# Minibinder substitutions against a Lactococcin_972 bacteriocin

The target was a bacteriocin (Lactococcin_972) from Bacilli.

Target sequence: MKSKFKVVAVSLLVIGTLLSQNTKADATMLTNYYSGNFDIAWERYATGDNGKATMTYGYNTRLVDEDYVWAKHSTKHHYASLYNGKGWHTGKGVRAGKLSRVDVRHRGTLVKYCNNF

Starting binder: MNEDDYDDSYILNSEELEAYIRLYRAYKATGEMDPELEAFMRRNYDTEEEFVAHMDGVAAQMAA

Structure prediction before any mutation:
Amino acid sequence: MKSKFKVVAVSLLVIGTLLSQNTKADATMLTNYYSGNFDIAWERYATGDNGKATMTYGYNTRLVDEDYVWAKHSTKHHYASLYNGKGWHTGKGVRAGKLSRVDVRHRGTLVKYCNNF
Amino acid sequence: MNEDDYDDSYILNSEELEAYIRLYRAYKATGEMDPELEAFMRRNYDTEEEFVAHMDGVAAQMAA
Repeated sequence: MKSKFKVVAVSLLVIGTLLSQNTKADATMLTNYYSGNFDIAWERYATGDNGKATMTYGYNTRLVDEDYVWAKHSTKHHYASLYNGKGWHTGKGVRAGKLSRVDVRHRGTLVKYCNNF
Repeated sequence: MNEDDYDDSYILNSEELEAYIRLYRAYKATGEMDPELEAFMRRNYDTEEEFVAHMDGVAAQMAA
């Protein structure tokens, strides 16, 4: 019985180290939102983290109405995420320099766009 | 145009994301990973550390 307790304590130390790394990185993200009219297509560009984080985001009406965000970070692992009327969506987590993206059917009246790094 | 900049990354819609986050939370609680979640991880990440960082980040966004 008590020998399992020692194993649990070791596991907590490992988890603490990993959680410490994750929680220390207060959500490092480049974010914006749009709550205007979704009548006409538009595209915006944002930068953060001294120019290392970028995202292109917008609204497309060509075939279907789509919300999108395309995220890059030059030196860190990152991923795109997008919130619309259907909830959160995520792109793939990718290495530095690679593109992560979300392209989804538009829903709702408020969209949030994120590059998470 | 830069080929390294363009990657057909897997995109999880809101329903798929909720399902995978449910499996991920079960993994954190029990230490056992559902085979479908494991396949997703192996397909999309180079290391478990990258997978965990992504899942933790998205789970935090969904909870806020």

All structures and outcomes below were computed, and none was confirmed by experiment.

## 1. L12H

Predicted affinity fell with L12H, and the starting design remained the incumbent. L12, on the binder's strand, had made a backbone-to-backbone hydrogen bond with target T90 and rested against it. The histidine design could not be placed reliably, so no new contacts were available to explain the loss.

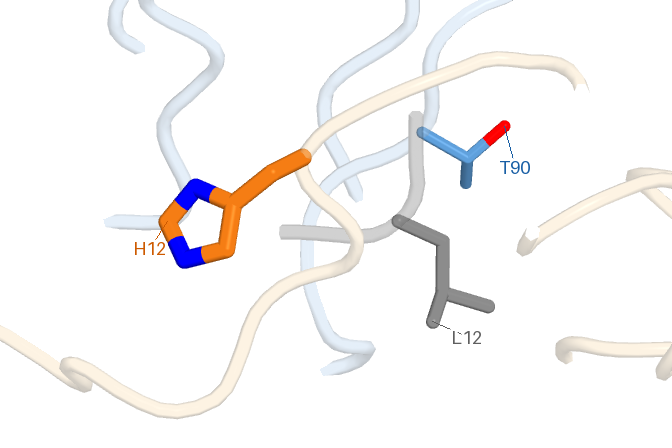
L12H beside target T90, with the old side chain in gray, the new one in orange and the target in blue. These views use one predicted model apiece and draw its polar contacts as dashes; the text follows the consensus of the predictions, so the two can differ.

## 2. Y10F/I11T

Y10F/I11T outperformed the incumbent in silico and replaced it. In the loop before the binder's strand, Y10 had only grazed target T90, G91 and K92, whereas F10 settled against G91 and K92. On the strand, T11 kept isoleucine's contact with target V102 and added hydrogen bonds to the backbone of target R101 and D103. Binder N44 and G57 also gained backbone hydrogen bonds to target K92 and Y79, respectively. Removing a hydroxyl may have let the ring sit closer, while adding one suited an exposed target backbone, but neither substitution was tested alone.

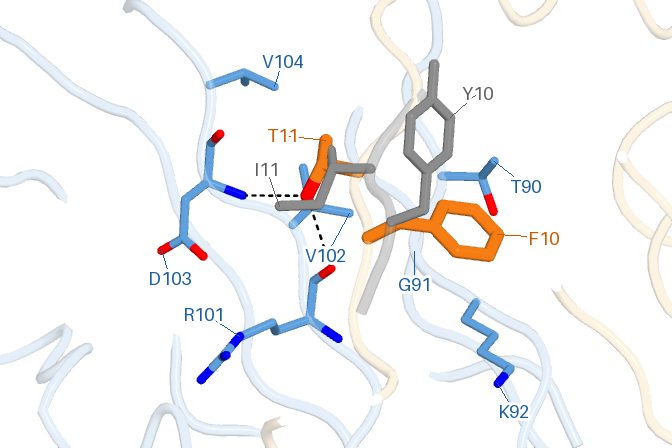
Y10F/I11T with target T90 to K92 and R101 to V104, the old binder laid onto the new pose.

## 3. L17K/H54F

Computed binding went down sharply with L17K/H54F, and the pair was dropped. L17, in the binder's first helix, had lain against target W88, H89 and T90. H54, in its third helix, had contacted target Y79 and K92 and hydrogen-bonded to target T90 and the backbone of G91 and G93. The new design had no dependable pose. A charge beside the aromatic patch or a ring unable to donate a hydrogen bond could each have been responsible.

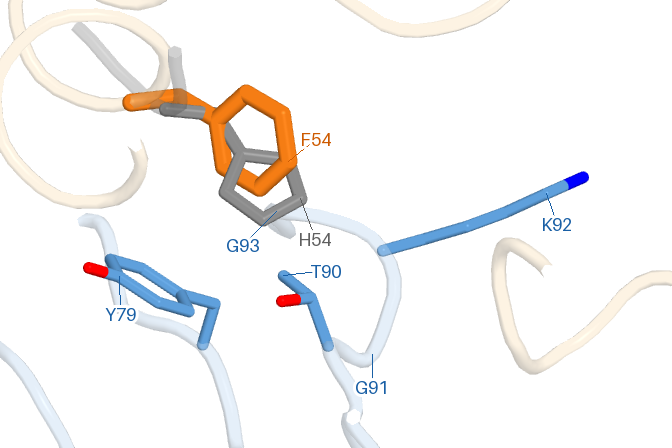
H54F with target Y79 and T90 to G93.

## 4. A53Q

A53Q left predicted affinity about the same, so the incumbent stayed. Alanine at this third-helix position had no lasting contact with the target, while the longer glutamine reached target H77. That extra contact apparently contributed little.

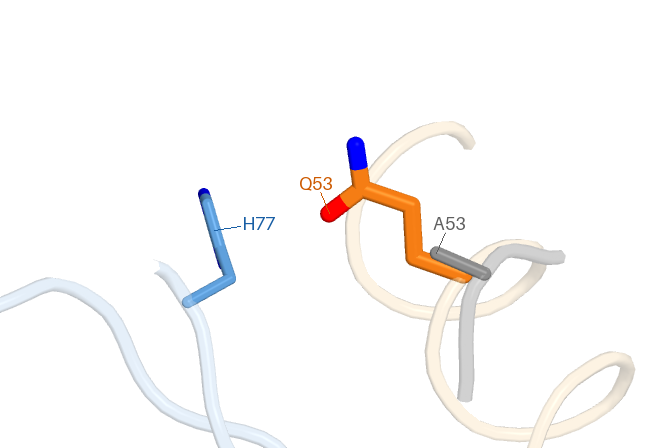
A53Q beside target H77.

## 5. H54W

Predicted binding was much stronger with H54W, which became the incumbent. Like histidine, tryptophan lay against target Y79 and G93 and hydrogen-bonded to the G91 backbone, though it gave up the contacts with T90 and K92 and the bond to G93. Binder S14 moved from target K86 and G87 to pair with the W88 backbone, binder T11 reached target H89, and binder L12 stopped resting on target T90. The indole offers a broader surface while retaining an NH donor, which may have seated the binder better along the target strand.

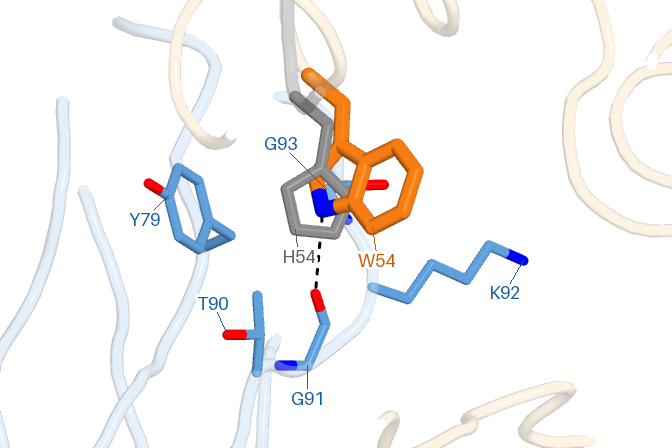
H54W with target Y79 and T90 to G93.

## 6. E50K/Q61H

E50K/Q61H, both in the third helix, underperformed the incumbent in silico by a wide margin and was discarded. Binder E50 had formed a salt bridge with target R95, and lysine put a positive charge beside that arginine instead. Binder Q61 had hydrogen-bonded to target Y79, S81 and T90 and leaned on W88, whereas histidine contacted target M29. Binder M62 also lost target W88. Charge repulsion and lost hydrogen bonds were both plausible causes.

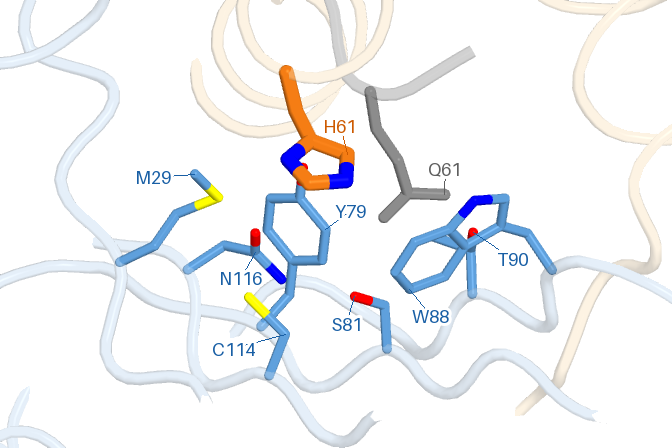
Q61H among target residues including M29, Y79, S81, W88 and T90.

## 7. L12W/N13F

The strand substitutions L12W/N13F were predicted to weaken binding greatly and were not kept. Binder L12 had paired with the backbone of target T90, while binder N13 only brushed target W88 and H89. No reliable pose emerged for the new design. Adjacent bulky rings may have disturbed the strand pairing, although their separate effects were unknown.

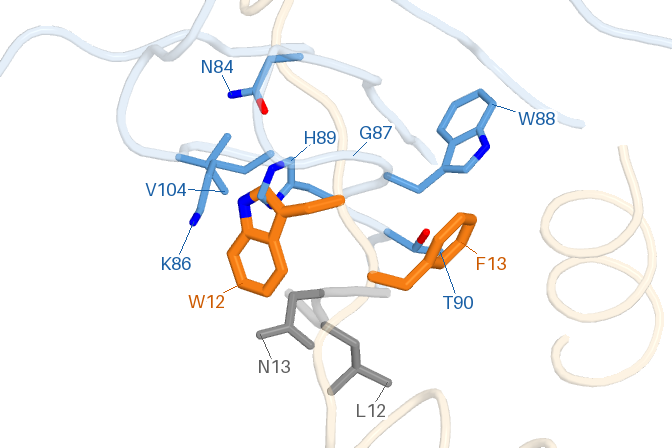
L12W/N13F laid onto the earlier design's pose, with target residues including K86 to T90.

## 8. D46W/A53Q

Predicted affinity rose with D46W/A53Q, and both substitutions were carried forward. In the loop before the binder's third helix, D46 had formed a salt bridge with target R95. W46 instead lay against target K92 and hydrogen-bonded to the G93 backbone, taking over contacts from binder Y45. Q53 scarcely reached target H77, while binder E50 gained contact with H77 and binder N44 with K92.

Since A53Q alone had been neutral in an earlier background, D46W was the likelier contributor, perhaps because its ring covered the hydrocarbon part of the lysine.

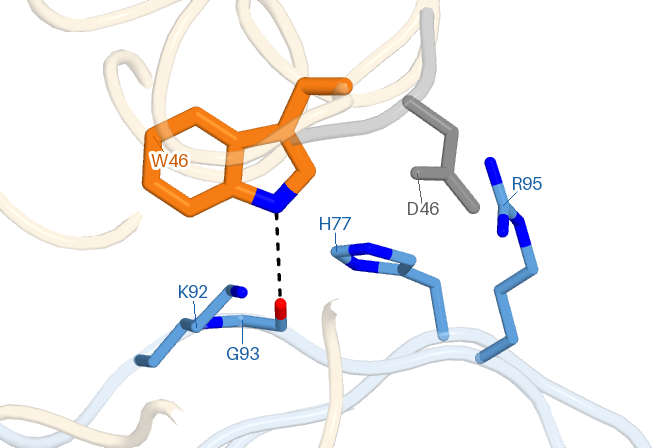
D46W with target H77, K92, G93 and R95.

## 9. F10H/N13D

With F10H/N13D, computed binding went down steeply, and the incumbent held. Binder F10 had rested on target G91 and K92, but histidine only skimmed target T90. Binder position 13 stayed at the fringe of target W88. The pose shifted, and binder T11 lost target V102, although binder L17 and W54 gained contacts with target W88 and T90, respectively. The smaller, more polar ring may have loosened the loop, but the new aspartate could also have contributed.

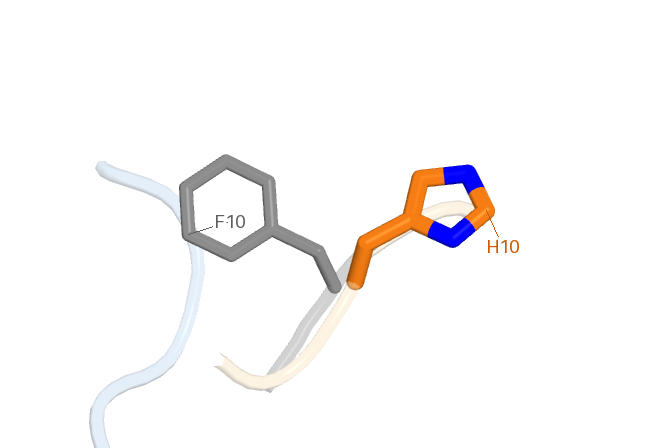
F10H with the old binder laid onto the new pose and no target residue close enough to be drawn.

## 10. T11V/S14Y

Predicted binding was far weaker for T11V/S14Y, which was set aside. Valine kept threonine's contact with target V102 but lost H89. In the binder's first helix, Y14 preserved the backbone pairing with target W88 but lacked serine's additional hydrogen bond to that backbone. Binder W46 also came off target K92. Both substitutions replaced a small hydroxyl-bearing side chain, suggesting that at least one of these mattered beside the target strands.

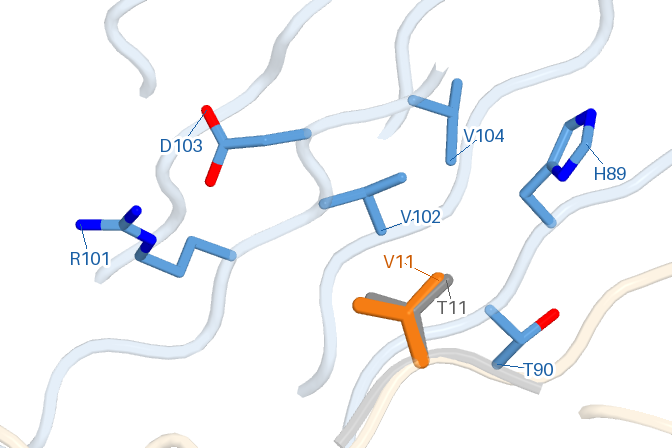
T11V with target H89, T90 and R101 to V104.

## 11. R43E

R43E underperformed in silico and was not adopted. Neither residue at this second-helix position touched the target consistently, so direct contacts did not explain the result. The pose shifted, however: binder N44 and W46 no longer rested on target K92, binder Y45 replaced W46 at target G93, and binder Y6 reached target L99. The charge reversal may have acted indirectly by rearranging the neighbouring loop.

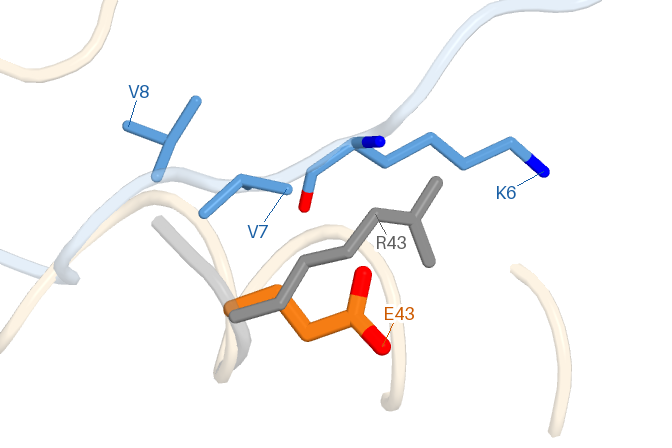
R43E with target K6, V7 and V8, the old binder laid onto the new pose.

## 12. T11G

T11G caused a large fall in predicted affinity, and threonine was retained. Binder T11 had sat against target H89 and V102, while glycine made only a glancing contact with target T90. Binder N44 also lost its backbone hydrogen bond to target K92. Glycine removes the side chain and makes a strand more flexible, and both effects probably counted here.

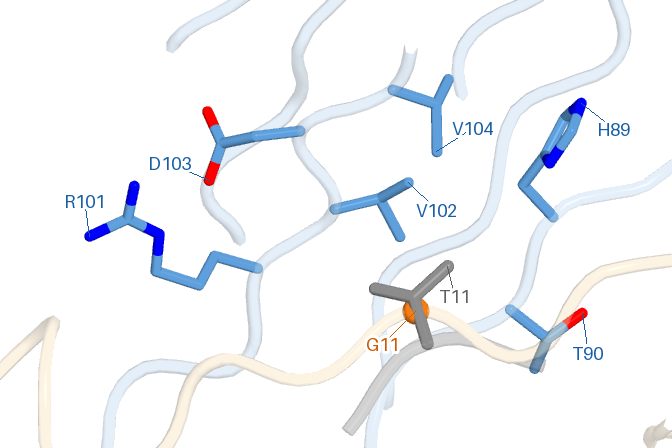
T11G with target H89, T90 and R101 to V104.

## 13. Y6F/D8E

Computed binding went down with the loop substitutions Y6F/D8E, leaving the incumbent in place. Binder position 6 had no persistent target contact with either ring. D8 had hardly reached target K92, whereas E8 formed a salt bridge and a backbone hydrogen bond with it. Meanwhile, binder N44 and W46 stopped resting on that lysine, and binder Y45 took over at target K92 and G93. The new salt bridge may have come at the expense of a more favorable arrangement.

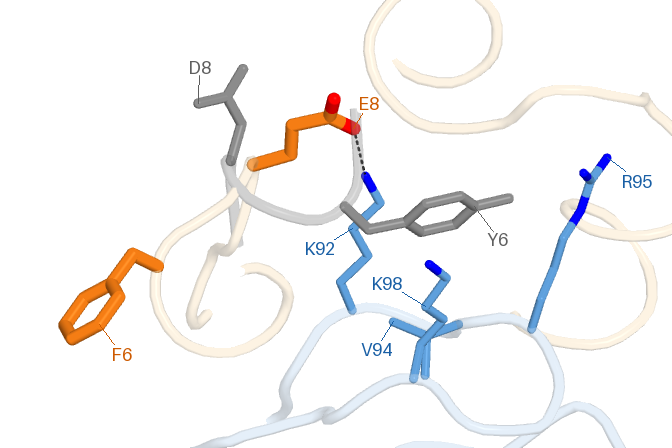
Y6F/D8E with target K92, V94, R95 and K98.

## 14. L12I

L12I was predicted to weaken binding, so leucine stayed. Isoleucine preserved the strand's backbone hydrogen bond with target T90 and added packing against that residue. The contacts therefore did not account for the loss.

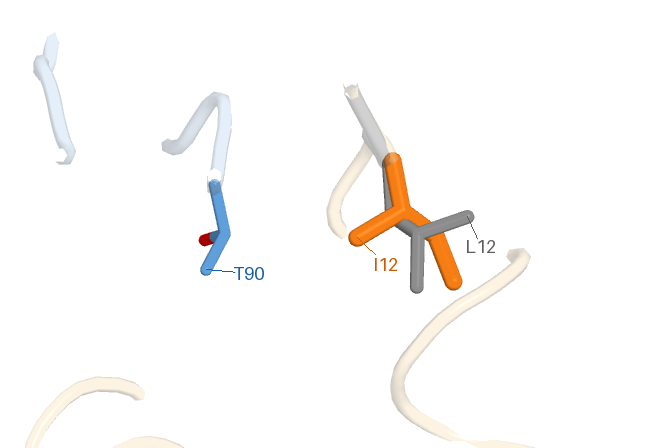
L12I beside target T90.

## 15. Q61L

Predicted binding was weaker with Q61L, and the incumbent was unchanged. Leucine still leaned on target W88 but could not make glutamine's hydrogen bonds to target S81 and T90. Binder T11 also lost contact with target H89. This site seemed to need an amide that could reach the target's hydroxyls as well as cover the tryptophan.

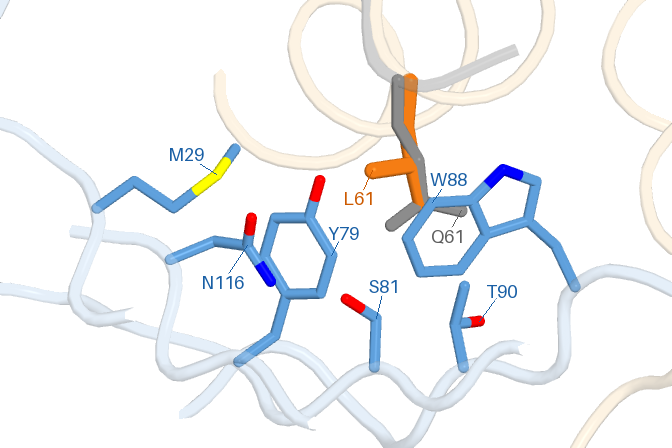
Q61L among target residues including Y79, S81, W88 and T90.

## 16. F10L/E50R

Predicted affinity fell sharply with F10L/E50R, and neither substitution was kept. Binder F10 had covered target G91 and K92, and binder E50 had contacted target H77 and formed a salt bridge with R95. The new design's placement was too uncertain to read contacts from. Arginine would be expected to repel R95, and leucine lacks phenylalanine's flat face, but the two effects were not separated.

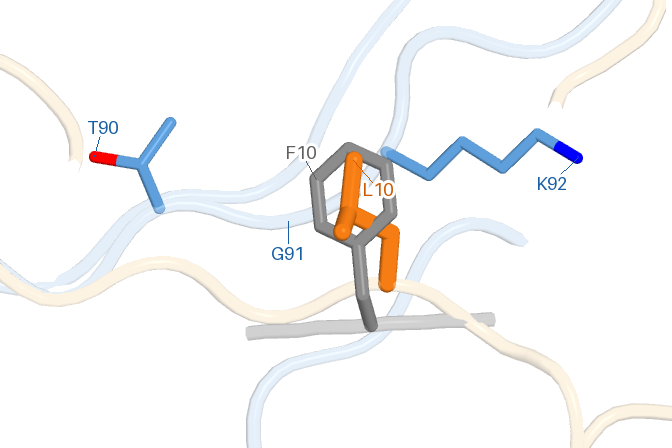
F10L laid onto the earlier design's pose, with target T90, G91 and K92.

## Final design

The best was design 8, carrying Y10F/I11T/D46W/A53Q/H54W. Its predicted binding was far stronger than that of the starting binder, and its interface was modelled with confidence.

Final binder: MNEDDYDDSFTLNSEELEAYIRLYRAYKATGEMDPELEAFMRRNYWTEEEFVQWMDGVAAQMAA

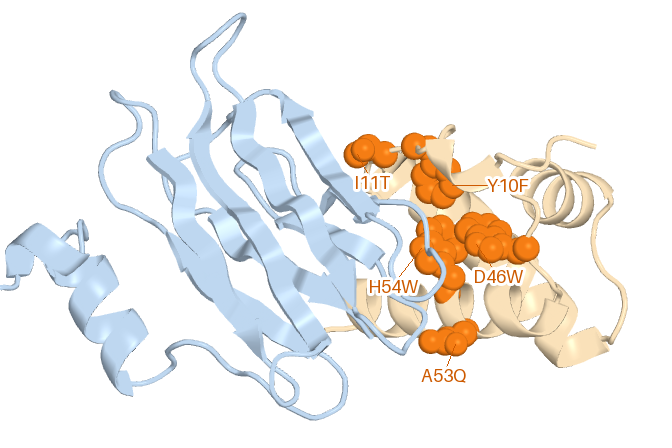
The whole final complex, with the target in pale blue, the binder in pale orange and side chains that differ from the start as orange spheres.

## What the predictions favored

The predictions favored a binder that followed the target from W88 to G93, pairing with its backbone through binder L12 and S14 and covering it with aromatic rings. The clearest gain came from binder W54, which offered a broad ring to target Y79 and G93 and a hydrogen bond to G91. Binder F10 and W46 beside target K92 were also favored, although each arrived with a second substitution.

On the binder's strand, the preferred residues were threonine at 11, against target H89 and V102, and leucine at 12. In its third helix, they were an acidic E50 opposite target R95 and the amide of Q61 at target S81 and T90. Binder L17, V58 and M62 supplied nonpolar contacts with target T90, Y79 and W88, respectively.

The single substitutions to avoid were T11G, L12H, L12I, R43E and Q61L. Designs with a positive charge at binder position 17 or 50, a replacement for F10, or bulky rings at 12 to 14 had much weaker predicted binding, though that evidence came only from paired substitutions.